# Mutating an antibody Fv against a DUF5659 domain-containing protein

Target, a DUF5659 domain-containing protein from Bacillota: MQPFYIKSQRLAGFLMMRGFVLHSMKMDINSRRNIFLFTKSDELLEAIETYKQIKQTKEDATNGKSREIRTQN

Starting Fv, with its heavy chain (HC) and light chain (LC) each numbered sequentially: VH: EVQLVESGGGLVQPGGSLRLSCAASGFTFSKASMHWVRQAPGKGLEWVGLIITNTGNTIYDPKFQDRATISADNSKNTAYLQMNSLRAEDTAVYYCARVKLITLSYWGQGTLVTVSS VL: DIQMTQSPSSLSASVGDRVTITCRASRDIYNDLNWYQQKPGKAPKVLIYYANHLQEGVPSRFSGSGSGTDYTLTISSLQPEDFATYYCLQNDRSPWTFGQGTKVEIK

Predicted starting complex, target first:
Amino acid sequence: MQPFYIKSQRLAGFLMMRGFVLHSMKMDINSRRNIFLFTKSDELLEAIETYKQIKQTKEDATNGKSREIRTQN
Amino acid sequence: EVQLVESGGGLVQPGGSLRLSCAASGFTFSKASMHWVRQAPGKGLEWVGLIITNTGNTIYDPKFQDRATISADNSKNTAYLQMNSLRAEDTAVYYCARVKLITLSYWGQGTLVTVSS
Amino acid sequence: DIQMTQSPSSLSASVGDRVTITCRASRDIYNDLNWYQQKPGKAPKVLIYYANHLQEGVPSRFSGSGSGTDYTLTISSLQPEDFATYYCLQNDRSPWTFGQGTKVEIK
């Protein structure tokens, strides 16, 4: 198994909802934050890309950037 | 084989405009995250913005948002960067790059834009 | 915006040396930290993604570590082809931001 460690709880939750298996969760001694273990795969990395696109769209909407489709210059 | 080829650079006067092209091949362009990154001579890398080609959604660094427009033509597998109101500090090599495996894994060779009078 | 502070700005090293380069983010970026190598006249090339994952085809002497706000690129035994400028990039949130770069020169 090739491990892939996720440091974001929200991302880990998104991946579990998409059907990826969370193998373990532990606290990193140095940062004191949870680490989430998944199996590395192309499908996992593509799902992470999808998450980041969704997250960016939501952050823009929250910050008043919901008119993101910019007109021409 | 993934290829990205920028074009449209050259000499431009201050206050002028230009449109850069990024011709892409070797992947499904219509399902891509395409980015523009620039680098002034002797300086570091600077992210300009992105387009999600399947939706047309764009995100910009705020410093460019009022004078840069990123677009894509999926029928031509080409992304574009339009820059207006150019200044000397916009002199840079402009790269297009594609996200694969959650980072900018594929880059073009860049096109030089020189802004001088 | 997330500021990325990269250090050192430059360093001189000999072939065989262990080299470390650090990036500090102005806030937690949850391992969304990538490392790039750039040689003069060339486009950047990705080395490490998501803090510590080696890109396919990149030599194993390159490794990444860190979490939270502090991240490190390590070259365990510097080779002649490793003299270049190295950049970190955070892509946790827009705008995506690079560190200012670290130039690694031959001693």

However plausible, the structures and binding effects described here were computed, not measured.

## LC Y to F at position 30

LC Y30, in CDR-L1, only grazed target K7. If it was mutated to F, predicted binding stayed about the same. The new ring rested against target S8, and the missing hydroxyl apparently mattered little. The starting design was kept.

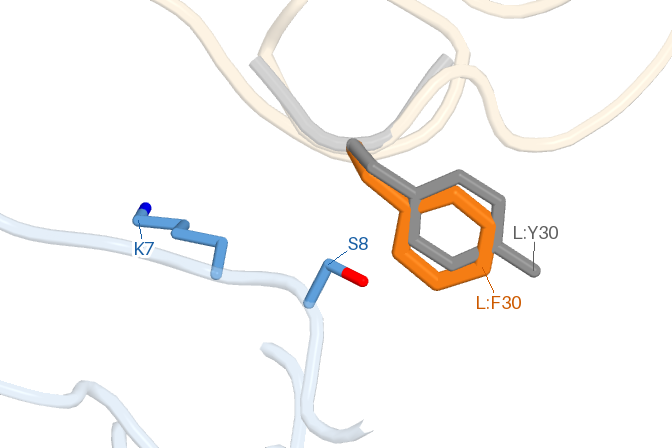
LC Y to F at position 30 with target K7 and S8, showing the old side chain in gray, the new one in orange and target residues in blue. Here and below, any dashes link polar atoms that lie close in one sampled model; only those that persist from model to model count as bonds in the text.

## HC I to L at position 52

HC I52, in CDR-H2, lay against target Q53. Introducing L gave no real shift in predicted binding. L kept that contact, as might be expected of an isomer, although LC Y50 lost its hydrogen bond to the backbone of target K7. I52 stayed.

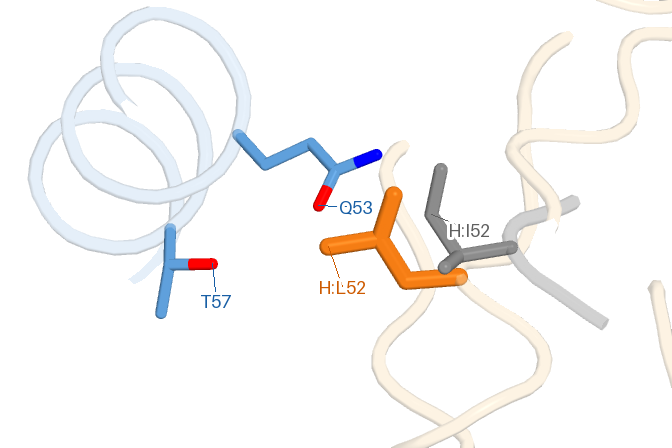
HC I to L at position 52, with target Q53 and T57.

## LC Y to R at position 30

This design put R in place of LC Y30 and its faint contact with target K7. Its predicted affinity seemed lower than that of the best design so far. The variant could not be placed reliably on the target. A positive charge beside K7 may have been unfavorable in a way that neutral Y and F were not, and the mutation was dropped.

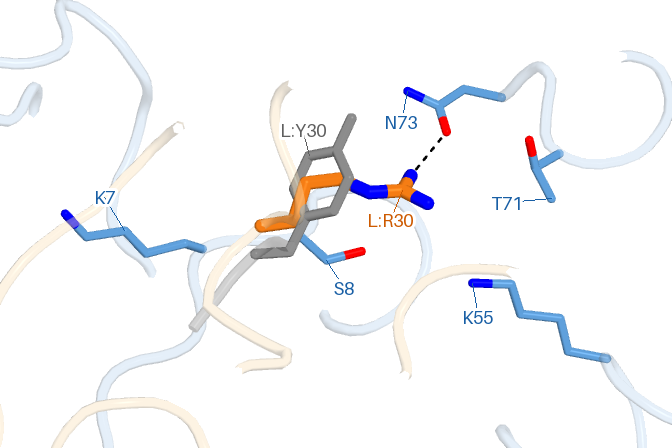
LC Y to R at position 30, with target K7, S8, K55, T71 and N73.

## LC H to T at position 53

LC H53, in CDR-L2, packed against F4 on a target strand. If T was introduced, modelled binding remained about level. T leaned on target K40 instead, LC Y49 lost its hydrogen bond to K40, and HC N57 gained one to target T57. These changes may have offset each other. H53 was retained.

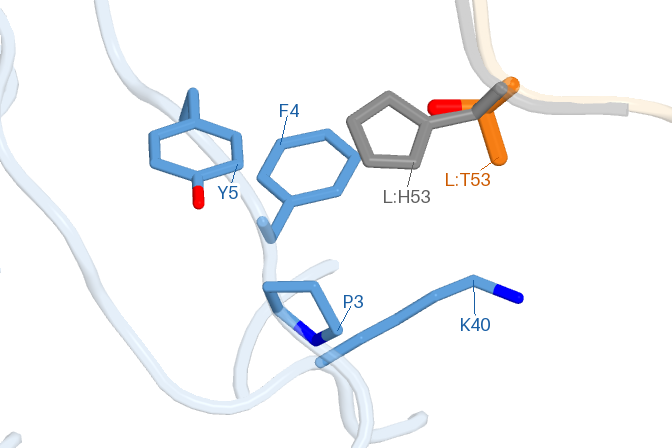
LC H to T at position 53, with target P3, F4, Y5 and K40.

## HC I to F at position 102

HC I102, in CDR-H3, sat against I48 and E49 on a target helix, and its backbone hydrogen-bonded to E49. Introducing F brought a decline in predicted binding. No dependable binding geometry emerged. Both residues are hydrophobic, so shape was the likelier problem: a broad, rigid ring may not have fitted where the branched chain did. F was discarded.

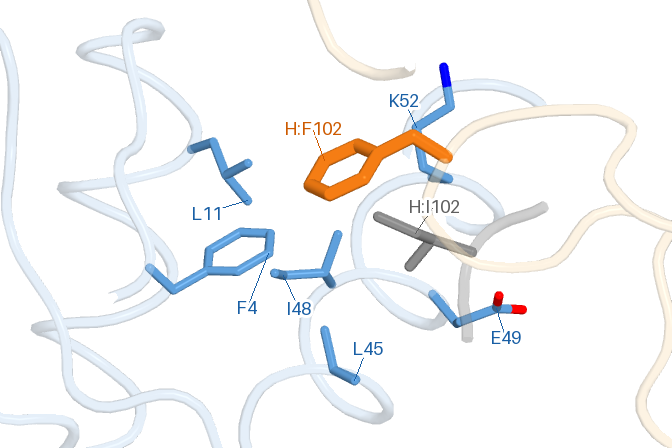
HC I to F at position 102, with target F4, L11, L45, I48, E49 and K52.

## LC Y to E at position 49

LC Y49, a framework residue, hydrogen-bonded to K40 in a target loop. With E there, computed affinity appeared lower than for the best design so far. A carboxylate could in principle pair with lysine, but the arrangement of this complex was uncertain. E may have been too short, or a poor substitute for the ring's bulk. Y49 stayed.

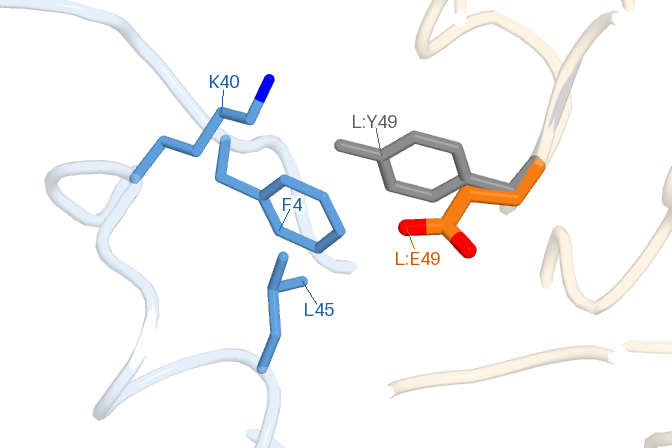
LC Y to E at position 49, with the variant overlaid on the earlier design's pose and target F4, K40 and L45 drawn.

## HC T to V at position 53

HC T53, in CDR-H2, had no consistent contact with the target. If it became V, which has a methyl in place of the hydroxyl, predicted binding improved. V made no consistent contact either, but the Fv shifted on the target. The contacts did not explain the gain, which may have come indirectly through the loop's shape. This became the best design so far.

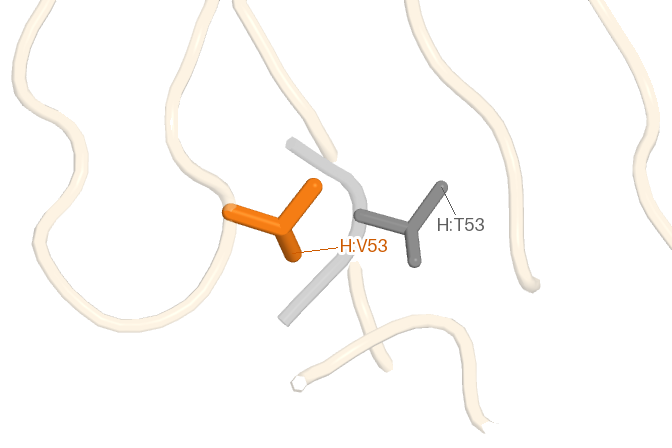
HC T to V at position 53, with no target residue near enough to draw.

## HC I to L at position 52, alongside HC V53

HC I52 still touched target Q53 when L was tried again, now next to HC V53. The result was a decline in predicted binding. L maintained the Q53 contact, but the binding position moved. Since the same mutation had been neutral before, its effect seemed to depend on its surroundings. It was not adopted.

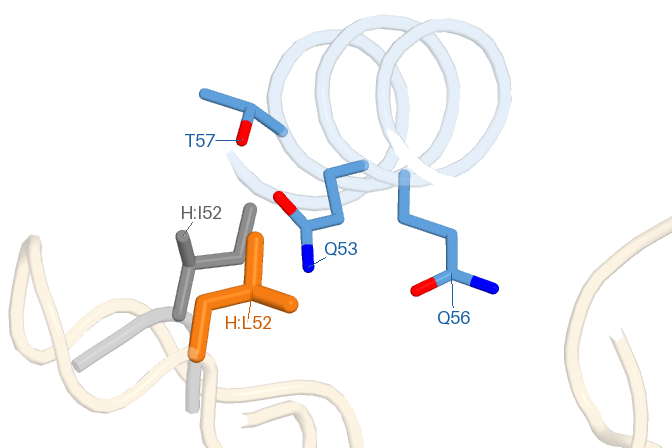
HC I to L at position 52, with target Q53, Q56 and T57.

## LC R to S at position 93

LC R93, in CDR-L3, brushed target K55 and E59. The S variant's predicted affinity seemed to match that of the best design so far. S was just as loosely engaged with both residues, though the Fv settled differently. The long, charged side chain had probably contributed little, but it was kept.

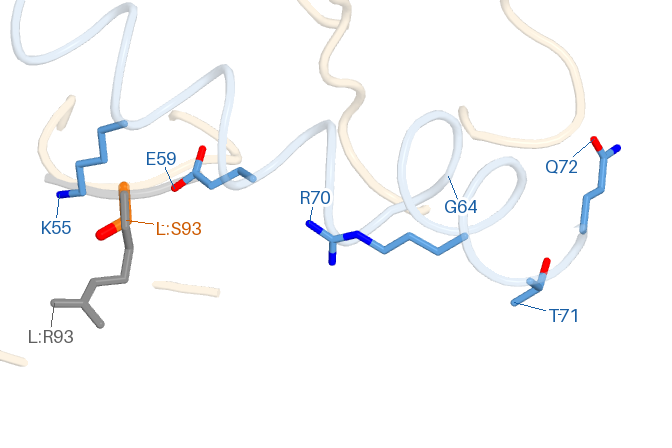
LC R to S at position 93, with target K55, E59, G64, R70, T71 and Q72.

## HC N to V at position 57

HC N57, in CDR-H2, made only marginal contact with target T57. If V replaced it, modelled binding strengthened. V packed against both T57 and D60 on the target helix. Polar residues also have carbon surfaces, and a compact, branched side chain plausibly covered these better than an amide had. HC V57 joined HC V53 in the best design so far.

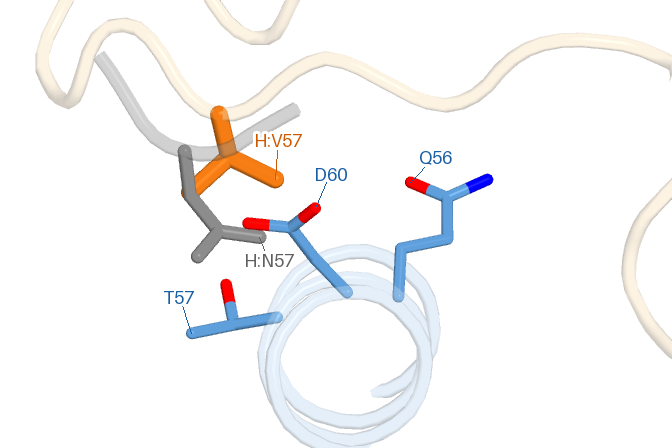
HC N to V at position 57, with target Q56, T57 and D60.

## LC D to W at position 32

LC D32, in CDR-L1, formed a salt bridge with target K52. Introducing W produced a steep fall in predicted binding. The indole lay against K52, and the LC D92 backbone gained a hydrogen bond to that lysine, but the charge pair was gone. HC I102 also stopped packing against target E49, as did LC Y30 against target K7 and S8. Lost charge and added bulk probably both contributed. D32 was retained.

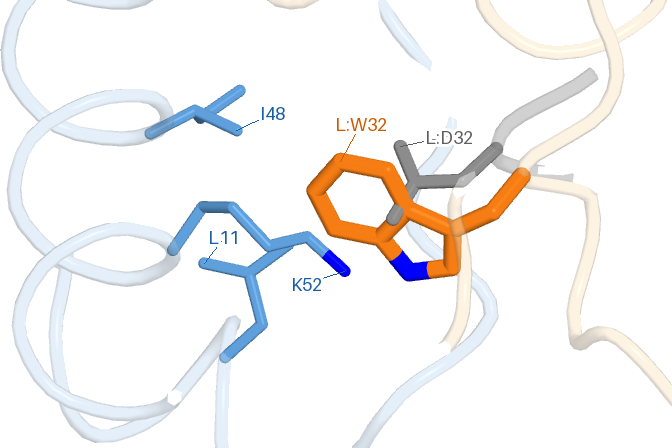
LC D to W at position 32, with target L11, I48 and K52.

## HC V to F at position 57

HC V57 rested on target T57 and D60. With F there, computed affinity appeared far below that of the best design so far. Yet the ring kept both contacts and reached target Q56 and S66, while HC T58 and HC Q65 gained hydrogen bonds to the backbones of target R67 and K65, respectively. LC Y30 lost its packing against target K7.

The contacts did not readily explain so large a drop. Perhaps the ring was too big to sit comfortably where V had fitted, so touching more of the target brought no benefit. V57 stayed.

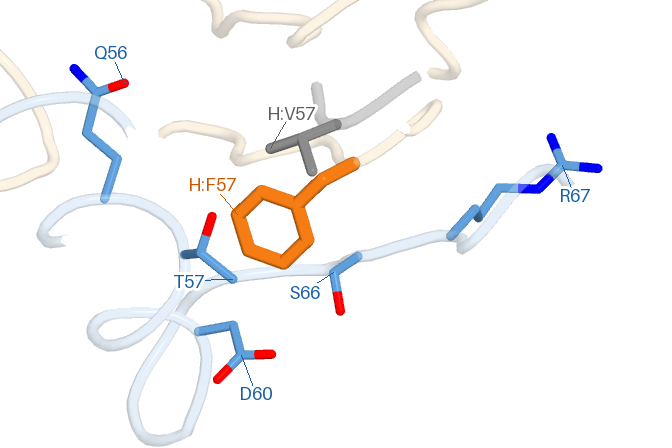
HC V to F at position 57, with target Q56, T57, D60, S66 and R67.

## HC L to R at position 101

HC L101, in CDR-H3, packed against target L45, and its backbone hydrogen-bonded to target E49. If R was introduced, predicted binding improved. R preserved both interactions, and LC H53 gained packing and a hydrogen bond with target K40. The aliphatic stem of R could stand in for L, while its charge may have suited the acidic stretch around target E46 and E49, though it showed no salt bridge. The mutation was carried forward.

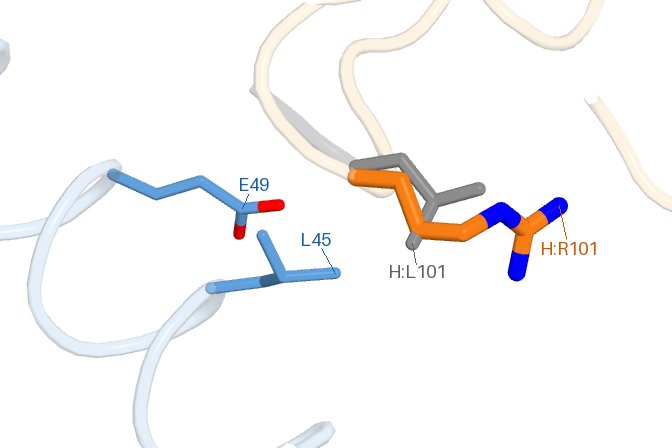
HC L to R at position 101, with target L45 and E49.

## LC R to S at position 93, alongside HC V53, V57 and R101

By this point LC R93 had no persistent target contact. Introducing S left predicted binding essentially unchanged. S did not engage the target either, which again suggested that this side chain lay outside the working interface. R93 remained.

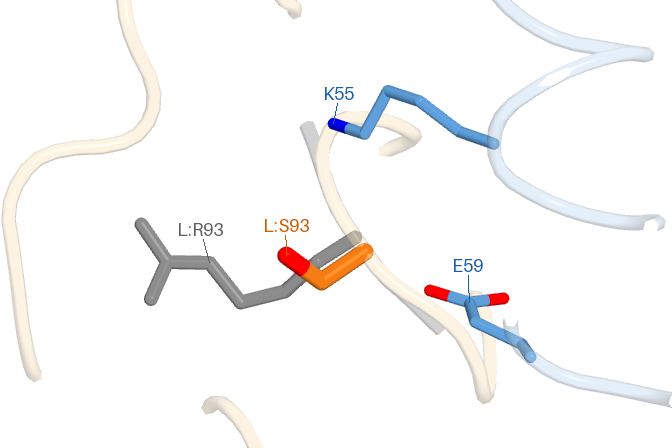
LC R to S at position 93, with target K55 and E59.

## LC S to T at position 94

LC S94, in CDR-L3, had hydrogen-bonded to target Q56 at the start and now did so to target E59. The T variant's computed affinity seemed the same as that of the best design so far. T kept the bond to E59, suggesting that either hydroxyl served and the extra methyl added little. S94 was kept.

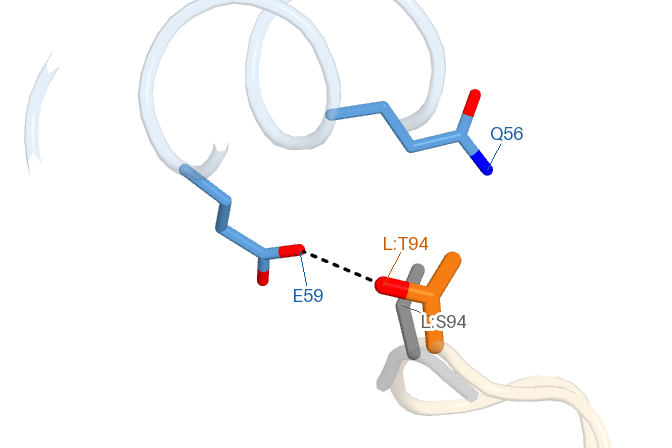
LC S to T at position 94, with target Q56 and E59.

## HC I to L at position 52, alongside HC V53, V57 and R101

HC I52 continued to lie against target Q53. If L was introduced in this background, predicted binding hardly changed. L again held the Q53 contact, while LC Y30 stopped packing against target R33. L had offered no predicted advantage in any background, and I52 stayed.

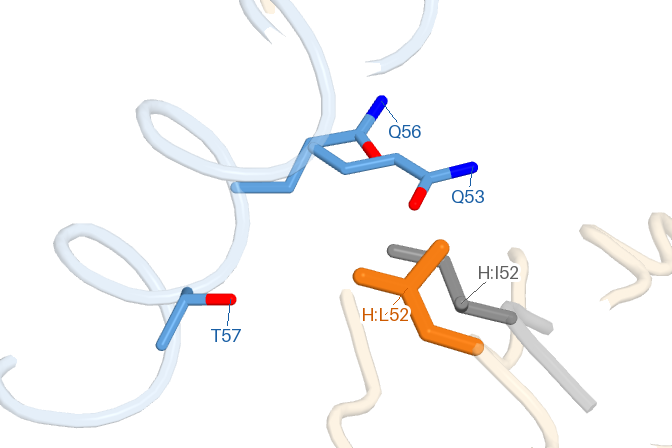
HC I to L at position 52, with target Q53, Q56 and T57.

## LC Y to L at position 30

LC Y30 now packed against target K7 and R33 and hydrogen-bonded to R33. Introducing L gave no appreciable shift in modelled binding. L lay against target S8 and R33 without the hydrogen bond. With F and L tolerated and R disfavored, an uncharged, fairly hydrophobic side chain seemed to suffice here. Y30 was retained.

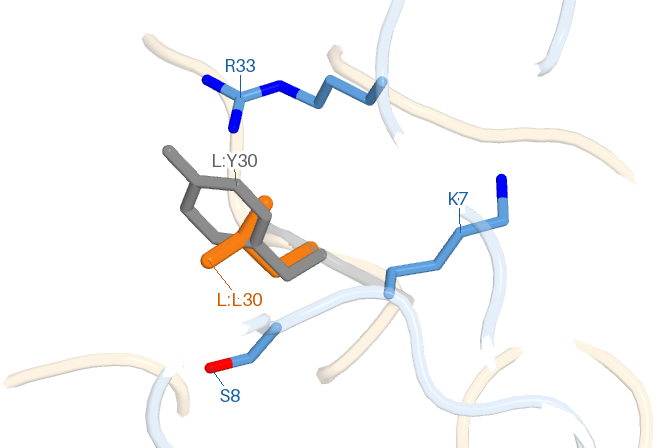
LC Y to L at position 30, with target K7, S8 and R33.

## The final design

The best design overall carried three HC mutations: T to V at position 53, N to V at position 57 and L to R at position 101. Its predicted binding was far better than that of the starting design, and its interface was modelled with confidence.

Final sequence: VH: EVQLVESGGGLVQPGGSLRLSCAASGFTFSKASMHWVRQAPGKGLEWVGLIIVNTGVTIYDPKFQDRATISADNSKNTAYLQMNSLRAEDTAVYYCARVKRITLSYWGQGTLVTVSS VL: DIQMTQSPSSLSASVGDRVTITCRASRDIYNDLNWYQQKPGKAPKVLIYYANHLQEGVPSRFSGSGSGTDYTLTISSLQPEDFATYYCLQNDRSPWTFGQGTKVEIK

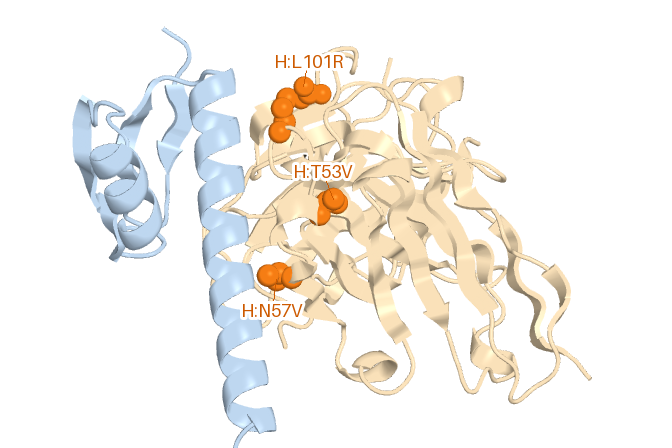
The whole final complex, with the target in pale blue, the binder in pale orange and side chains that differ from the start as orange spheres.

## What the predictions favored for this target

The helical target surface from L45 to D60 carried much of the modelled interface. At one end, HC V99, R101 and I102 covered target L45, I48 and E49, with backbone hydrogen bonds to E49, and HC K100 paired with target E46. The predictions favored R over L at HC 101 and I over F at HC 102. Farther along, compact aliphatic side chains suited the helix: HC I52 on target Q53, HC L50 on Q56, HC V57 on T57 and D60, and HC I59 on D60. V was also preferred at HC 53, without direct contact.

The LC met basic target residues with acidic ones: LC D32 with K52, LC D92 with K55 and LC D28 with R33, although only D32 was tested. LC Y49, Y50 and H53 supplied rings and hydrogen bonds around target F4, I6, K7 and K40. There was some latitude at LC 30 (Y, F or L), LC 53 (H or T), LC 93 (R or S) and LC 94 (S or T).

The predictions argued against R at LC 30, E at LC 49 and, above all, large aromatics in place of smaller contact residues: F at HC 102 and, most sharply, F at HC 57 and W at LC 32.